Editing a minibinder against the archaeal cell division protein SepF

The target, SepF, has the sequence: MGILQRLSKALGVSKDMDIDEYIGTDELENVDVLHEAADSYVKPVALESEEDVKVIENELRQRNIILLNVSPMSRNTAKLKTIVSNLKNFSMKIDGDIARIDNDKILLTPTKVKIVKSRKKV

The starting design, a minibinder of 69 residues, is: EIYINIGGKTFPLMSFAPKLLREFIKESRKRLRKQGFSKKEIKRRLFEEAEQFLKELAKIFGVEVPENQ

Backbone model:
């Protein structure tokens, strides 16, 4: 069993899908019937430019939760700081939430959805 | 652990891992197609990118990856 399959099992992904099959069906139409009628709207987004800020804001207005990967912008720390500041202000305006959860990952939530972190001991 | 509170209900972020991976693969496939890679190369790269993405999720969630024996 390769590391991908072990990770999938450990994270509970195996219960929901077969990764080998999902990746391997790119020759056929994806069977993503809907962008999910379920209420779990969580999307990963890569931050590649300042223009992505508007896309992120629109996703949040549509009540999607965003796992933002900022690593594509990591070489431009000044621009990244400005972008993160803009997103923080937007989050406060819509009564959502924002939290850095890894060196290059930021979690953003839409209105009335809050992030709760369990912290390690001081 | 990171939890998300929606309407008074609390969900561990890890419960969204299947959806996150599904969306990640979908977007990665679009990006790789736009870059002009062949279908065979896209499949190979998607396995690599999915593995890396799950490693990052495991770190975020504090899940230990079983070592291969």
């Amino acid at each position: 069993m390769g590391i991908l399959q072990r990770l999938s099992k450990a994270l509970g992904v195996s219960k929901d899908m077969d990764i080998d099959e999902y990746i391997g069906t790119d020759e056929l139409e994806n069977v993503d019937v809907l962008h999910e009628a379920a209420d779990s709207y969580v999307k990963p987004v890569a931050l590649e430019s300042e223009e992505d800020v508007k896309v992120i804001e629109n996703e949040l207005r549509q009540r999607n939760i965003i796992l933002l990967n900022v690593s594509p912008m990591s070489r431009n720390t000044a621009k990244l700081k400005t972008i993160v500041s803009n997103l923080k202000n937007f989050s406060m305006k819509i009564d959502g939430d924002i939290a850095r959860i890894d060196n290059d990952k930021i979690l953003l939530t839409p209105t009335k959805v809050k992030i709760v972190k369990s912290r390690k001991k001081v | 652990e990171i939890y998300i509170n929606i309407g008074g209900k609390t969900f561990p972020l890890m419960s969204f891992a299947p959806k996150l991976l599904r969306e990640f693969i979908k977007e990665s496939r679009k990006r790789l197609r736009k870059q002009g890679f062949s279908k065979k190369e896209i499949k190979r790269r998607l396995f690599e990118e999915a593995e890396q993405f799950l490693k990052e999720l495991a770190k975020i969630f504090g899940v230990e990856v079983p070592e291969n024996q």

The site combines a strand edge with hydrophobic surfaces. The binder's first strand pairs through backbone hydrogen bonds with target Lys114, Val116 and Ser118. Its two helices cover target strand residues, including Val42, Pro44, Ile101 and Leu107. Together with the binder's tail, they also meet the target's N-terminal helices, which present Leu4, Leu7, Leu11, Tyr22 and Ile23.

All structures and effects here are computed by structure prediction, with nothing measured in a laboratory. Each trial applies edits to the best binder so far, called the baseline, and is compared with it. Edits are carried forward only when the variant ranks higher.

Trial 1 combines Leu20Ile, Glu23Asn and Phe47Tyr, and predicted affinity decreases sharply. In the baseline, binder Leu20 and Glu23 both touch target Pro44, while Phe47 lies against target Leu4, Asp20 and Ile23. Tyrosine adds a hydroxyl that may be costly to bury, but the variant cannot be placed reliably, and no single edit can be blamed.

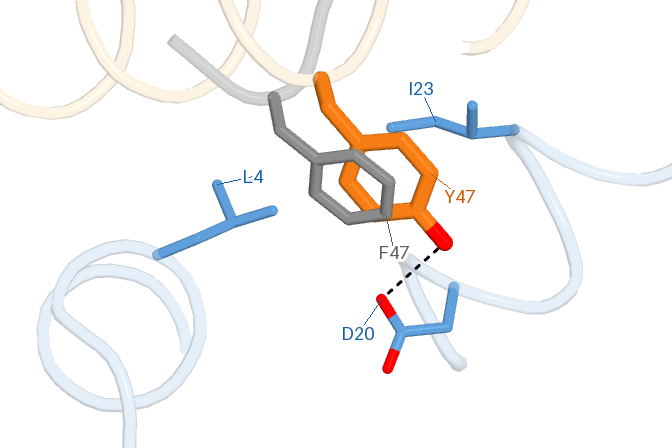
Phe47Tyr is shown with the old side chain in gray, the new one in orange, and target Leu4, Asp20 and Ile23 in blue. Only one of the repeated predictions is pictured each time, with dashes for its possible hydrogen bonds; the text goes by what most predictions agree on, which may be fewer bonds.

Trial 2 makes the loop edits Gly7Arg, Val63Ile and Pro66Trp. The variant ranks far lower. Beforehand, Gly7 grazes target Lys112, Val63 rests on target Ala10 and Leu11, and the Pro66 backbone hydrogen-bonds to target Arg6. Larger side chains and altered backbone flexibility could disturb these loops, though the new complex is too uncertain to show how.

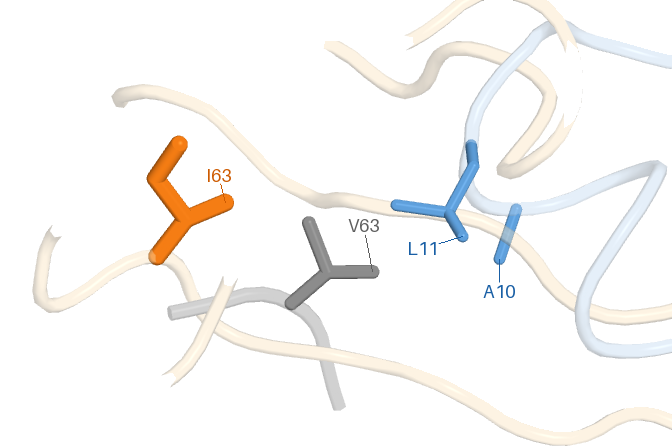
Val63Ile is shown beside target Ala10 and Leu11, with the variant laid onto the earlier design's pose.

With Phe16Ile and Lys26His in trial 3, the modelled interaction gets much weaker. Binder Phe16 originally sits against target Val42, whereas Lys26 only skims target Tyr22 and Asp32. Losing the broad aromatic ring is a plausible cause, but no dependable arrangement emerges to confirm it.

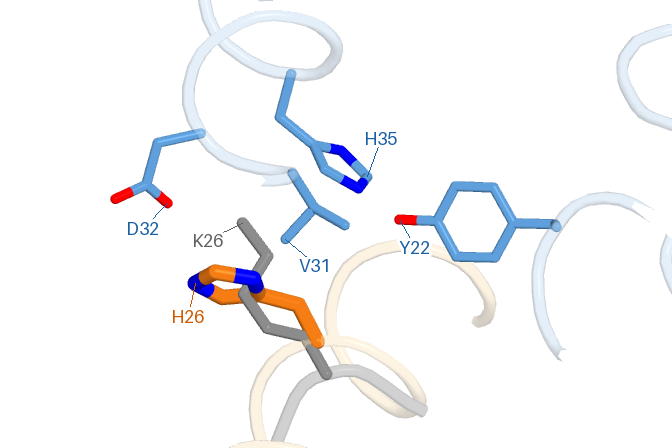
Lys26His is shown with target Tyr22, Val31, Asp32 and His35.

Trial 4 pairs Glu23Asn with Arg29Ala, and predicted affinity is essentially unchanged. Binder position 23 trades contact with target Pro44 for a hydrogen bond to the Val42 backbone. Ala29 loses arginine's hydrogen bonds to the backbone of target Tyr22 and Ile23 but touches target Leu28. These exchanges may balance, and Glu23Asn now seems a less likely culprit in trial 1.

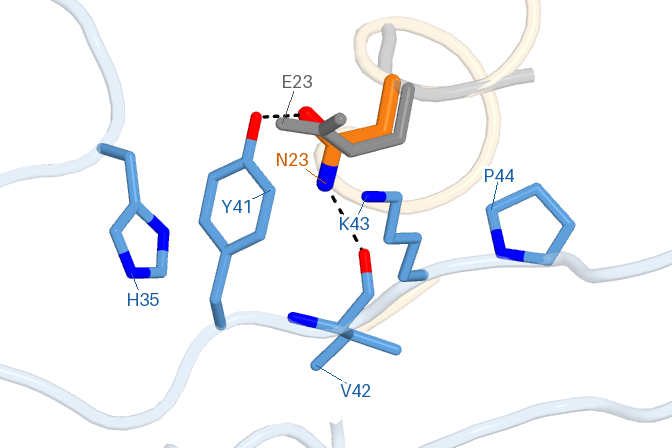
Glu23Asn is shown with target His35, Tyr41, Val42, Lys43 and Pro44.

Trial 5 introduces Pro18Thr, Glu56Trp and Glu67Tyr, and the design ranks lower. Thr18 hydrogen-bonds to target Asp16 but gives up proline's contact with target Val13. Trp56 replaces a salt bridge to target Lys105 with packing against Leu67, Ile101 and Lys105 and a hydrogen bond to Asp102. Binder position 67 stays peripheral. The proline or the salt bridge may be worth more than the new contacts.

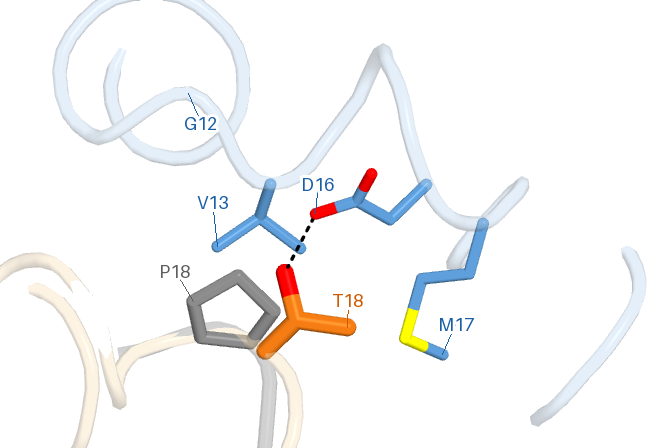
Pro18Thr is shown with target Gly12, Val13, Asp16 and Met17.

In trial 6, Lys43Arg and Glu56Gln leave the modelled interaction about as strong as before. Arg43 touches target Gly24 just as lysine does. Gln56 loses the salt bridge to target Lys105, while new ones join binder Arg33 to target Glu29 and binder Lys59 to target Asp102. The original bridge thus appears dispensable, or at least replaceable.

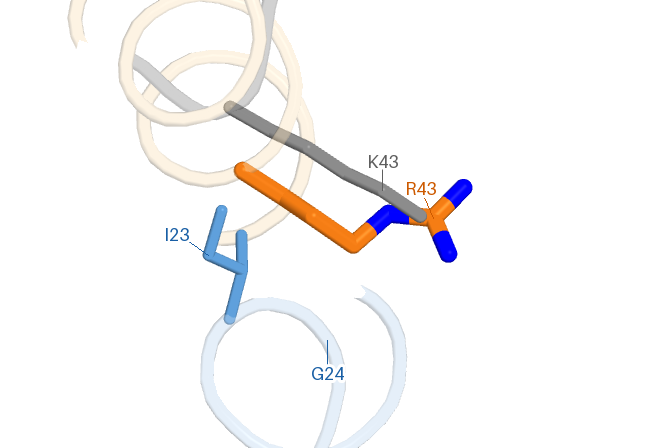
Lys43Arg is shown with target Ile23 and Gly24.

Trial 7 combines Ile4Leu and Lys19Gln, and predicted affinity increases. Both original side chains make only glancing contact. Binder Leu4, which branches farther from the backbone, now settles against target Ile65 and Val113. Gln19 lies against target Tyr41 and hydrogen-bonds to the Val42 backbone, a role well suited to an amide. Either edit could supply the gain, and both enter the baseline.

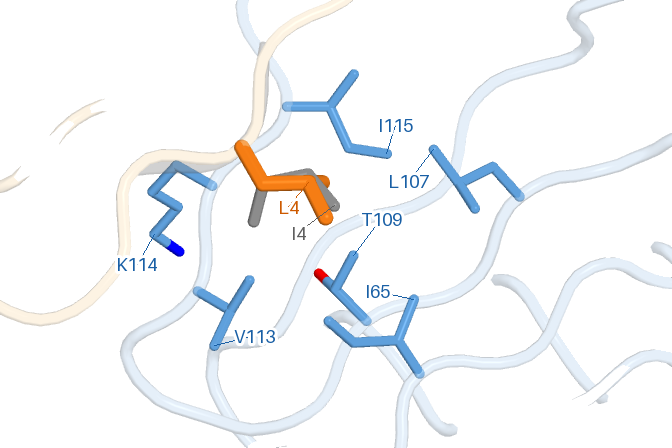
Ile4Leu is shown with target Ile65, Leu107, Thr109, Val113, Lys114 and Ile115.

Asn5Leu and Leu20Ile follow in trial 8, and the modelled interaction gets stronger. Leu5 keeps the backbone pairing with target Lys114 and adds packing, presumably along the lysine's hydrocarbon stem. Ile20 retains target Val42 and Pro44 but releases Lys43 and Leu67, while binder Gln19 gains packing on target Val42. Both edits are kept. Leu20Ile also appeared in trial 1, which illustrates the risk of judging an edit by its group.

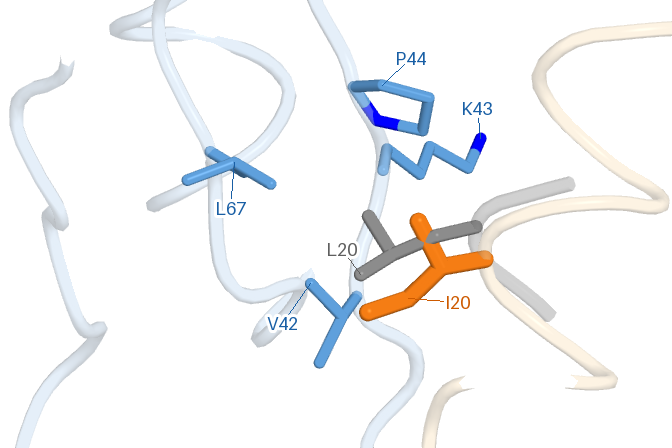
Leu20Ile is shown with target Val42, Lys43, Pro44 and Leu67.

Trial 9 makes Arg22Ile and Asn68His, and the variant ranks about level with the baseline. Ile22 touches target Met17, Tyr22 and Leu34 as arginine does, suggesting that nonpolar surface matters more here than charge. His68 loses a hydrogen bond to target Arg6 at no evident net cost.

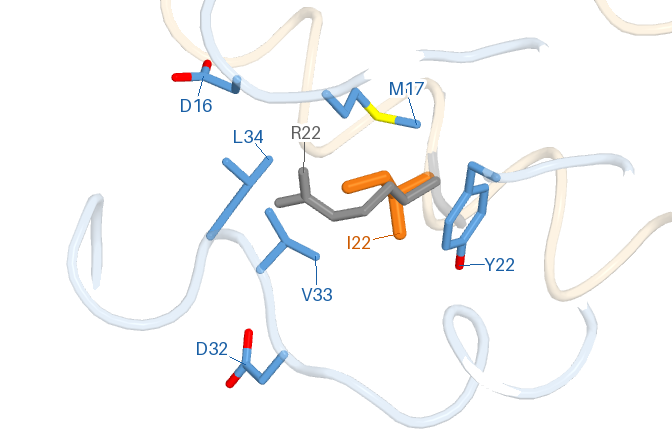
Arg22Ile is shown with target Asp16, Met17, Tyr22, Asp32, Val33 and Leu34.

After Glu23Ala and Phe47Glu in trial 10, predicted affinity hardly moves. Ala23 keeps contact with target Pro44 and adds Tyr41. Glu47 still reaches target Ile23 but loses target Leu4 and Asp20. The ring therefore seems inessential in this setting, and the contacts leave the large drop in trial 1 unexplained.

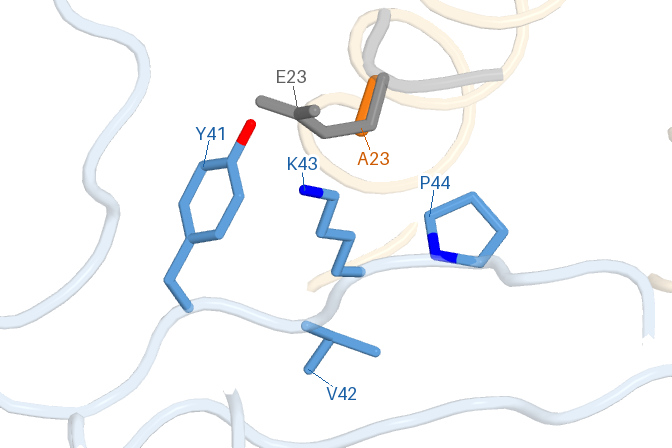
Glu23Ala is shown with target Tyr41, Val42, Lys43 and Pro44.

Trial 11 brings Pro18Gly and Phe24Asn. The modelled interaction gets weaker. Glycine has no side chain to maintain proline's packing against target Val13 and Asp16, while binder position 24 only brushes target Pro44 before and after. This second setback involving Pro18 suggests that its packing matters, although either edit could also loosen the binder's helix.

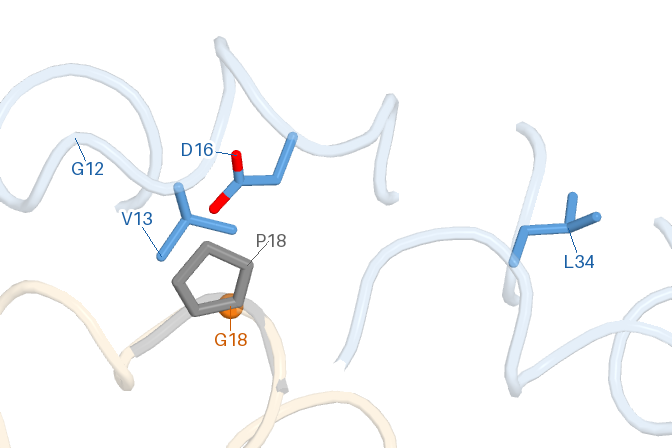
Pro18Gly is shown with target Gly12, Val13, Asp16 and Leu34.

With Phe16Gln and Phe24Val, the design in trial 12 ranks far lower. In the baseline, Phe16 covers target Val42 and Phe24 has little contact with target Pro44; the variant has no reliable placement. Alongside trial 3, this points toward a need for the ring at binder position 16, though neither trial isolates it and Phe24 may support the fold.

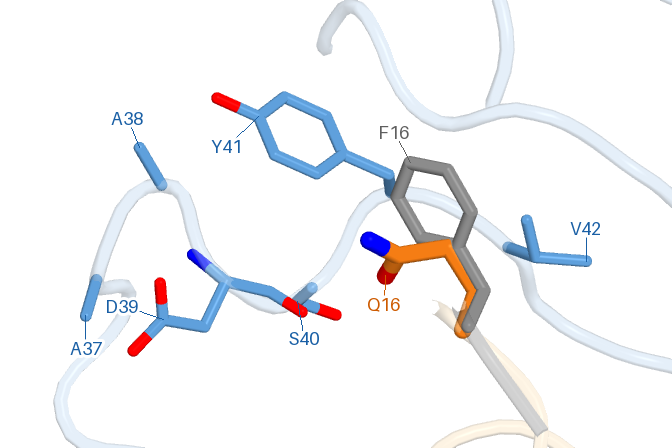
Phe16Gln is shown with target Ala37, Ala38, Asp39, Ser40, Tyr41 and Val42.

Trial 13 pairs Leu4Trp with Lys26Asn, and predicted affinity decreases greatly. Trp4 loses leucine's steady contact with target Val113, while Asn26 gains a hydrogen bond to target Tyr22. The binder shifts: its backbone bonds to target Val116 and Ser118 disappear, and binder Phe11 pairs with target Lys112 and Lys114. Tryptophan is probably too bulky for the original strand arrangement.

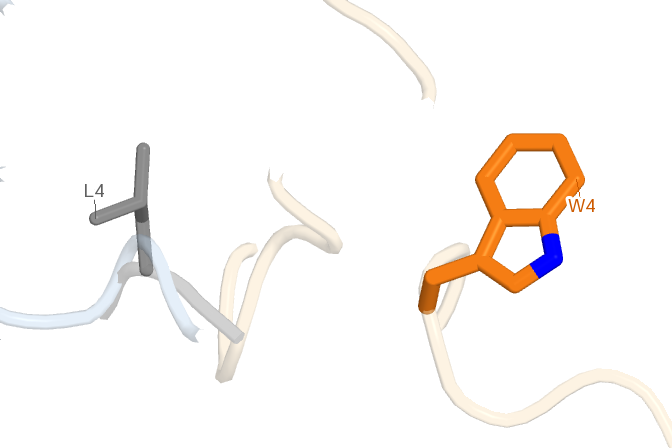
Leu4Trp is shown with the old binder laid onto the new pose and no target residue near enough to draw.

In trial 14, Glu1Leu and Gln19Leu make the modelled interaction much weaker. Leu1 preserves the backbone bond to target Ser118. Leu19, lacking an amide side chain, loses the hydrogen bond to target Val42, along with close packing on Tyr41 and Val42. That makes Gln19Leu the likelier cause.

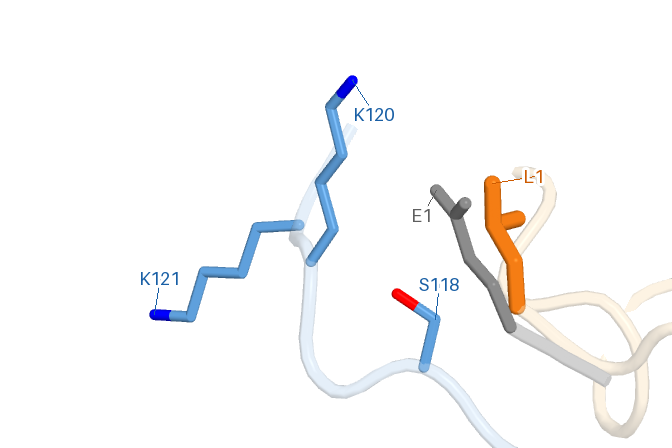
Glu1Leu is shown with target Ser118, Lys120 and Lys121.

Trial 15 introduces Ile6Gln and Lys26Tyr, with no appreciable change in rank. Gln6 takes over isoleucine's contact with target Val113, perhaps through its methylene groups. Tyr26 only grazes target Tyr22, from a position that had no steady contact before.

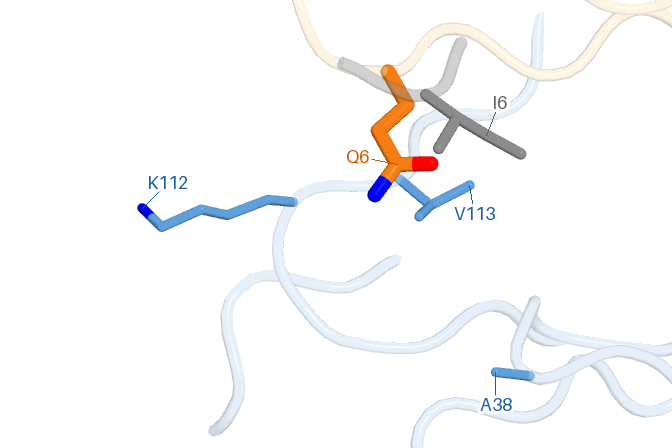
Ile6Gln is shown with target Ala38, Lys112 and Val113.

Leu54Met, Ile60Asn and Val65Leu come together in trial 16, and predicted affinity decreases steeply. Met54 keeps target Leu4, Leu7 and Leu11 and adds Ser8. Polar Asn60 largely withdraws from target Ile101, Asp102 and Lys105. In the tail, Leu65 loses target Arg6 and Val63 loses target Leu11. Lost hydrophobic packing at binder position 60 is a reasonable explanation, though the other edits may contribute.

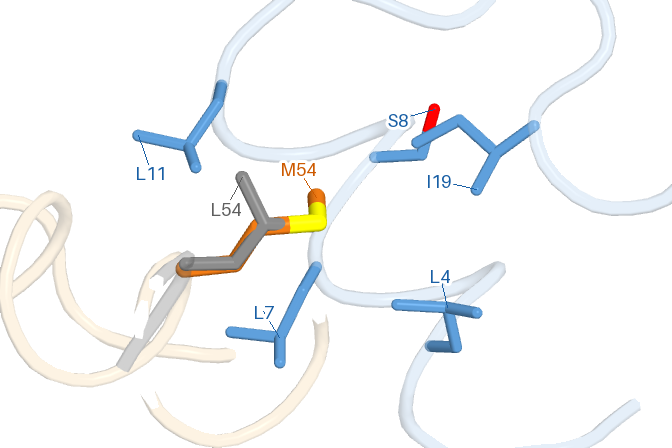
Leu54Met is shown with target Leu4, Leu7, Ser8, Leu11 and Ile19.

Trial 17 combines Glu1Ser, Glu23Ser and Glu56Asp, and the design ranks higher. Ser1 maintains the backbone bond to target Ser118, and Ser23 has less contact with target Pro44. The shorter Asp56 keeps the salt bridge to target Lys105 and now also packs against it, while binder Leu57 gains contact with target Leu11. A closer fit of the second helix may explain the gain, but the edits cannot be separated. All three are kept.

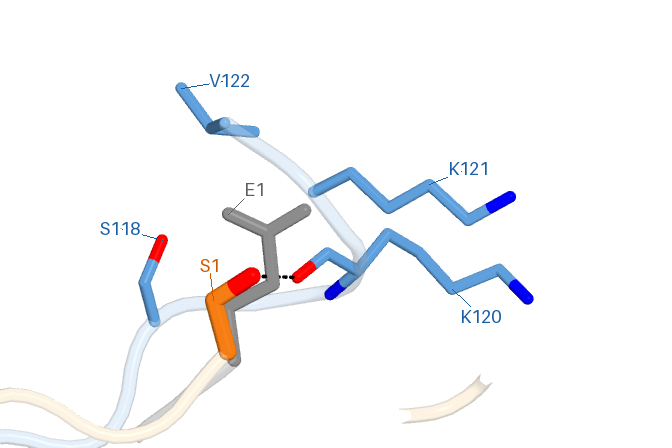
Glu1Ser is shown with target Ser118, Lys120, Lys121 and Val122.

The best design is that of trial 17, which ranks far higher than the start and has a confidently predicted interface. It carries Glu1Ser, Ile4Leu, Asn5Leu, Lys19Gln, Leu20Ile, Glu23Ser and Glu56Asp.

Its sequence is: SIYLLIGGKTFPLMSFAPQILRSFIKESRKRLRKQGFSKKEIKRRLFEEAEQFLKDLAKIFGVEVPENQ

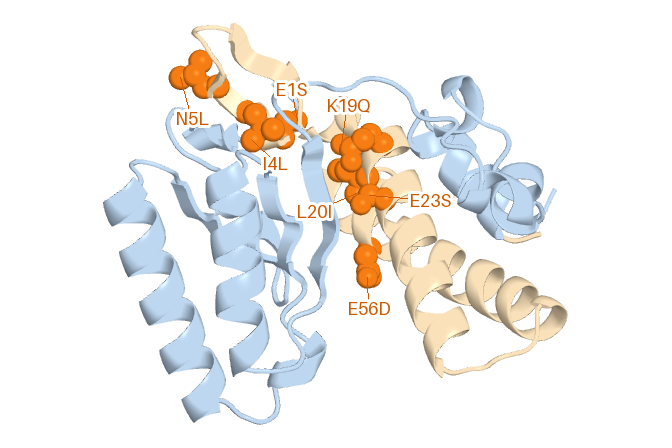
The final complex is shown with the target in pale blue, the binder in pale orange, and side chains that differ from the start as orange spheres.

For this target, the predictions favor a binder strand whose positions 1, 3 and 5 pair with target Ser118, Val116 and Lys114, with medium-sized hydrophobic side chains such as leucine at positions 4 and 5. In the binder's first helix, they favor aromatic Phe16 and aliphatic Ile20 around target Val42, Pro18 against target Val13, and the Gln19 amide bonded to the target backbone. In the second, they favor hydrophobic Ile60 against target Ile101, a short acidic residue at 56 beside target Lys105, and nonpolar residues such as Leu54 around target Leu11.

Binder positions 6, 22, 23 and 43 appear more permissive. The changes to avoid are great bulk at position 4, loss of the ring at 16 or the proline at 18, a purely nonpolar side chain at 19, a small polar one at 60, and enlarging several loop residues at once. Because every trial combines edits, these preferences remain inferences about what the predictions favor.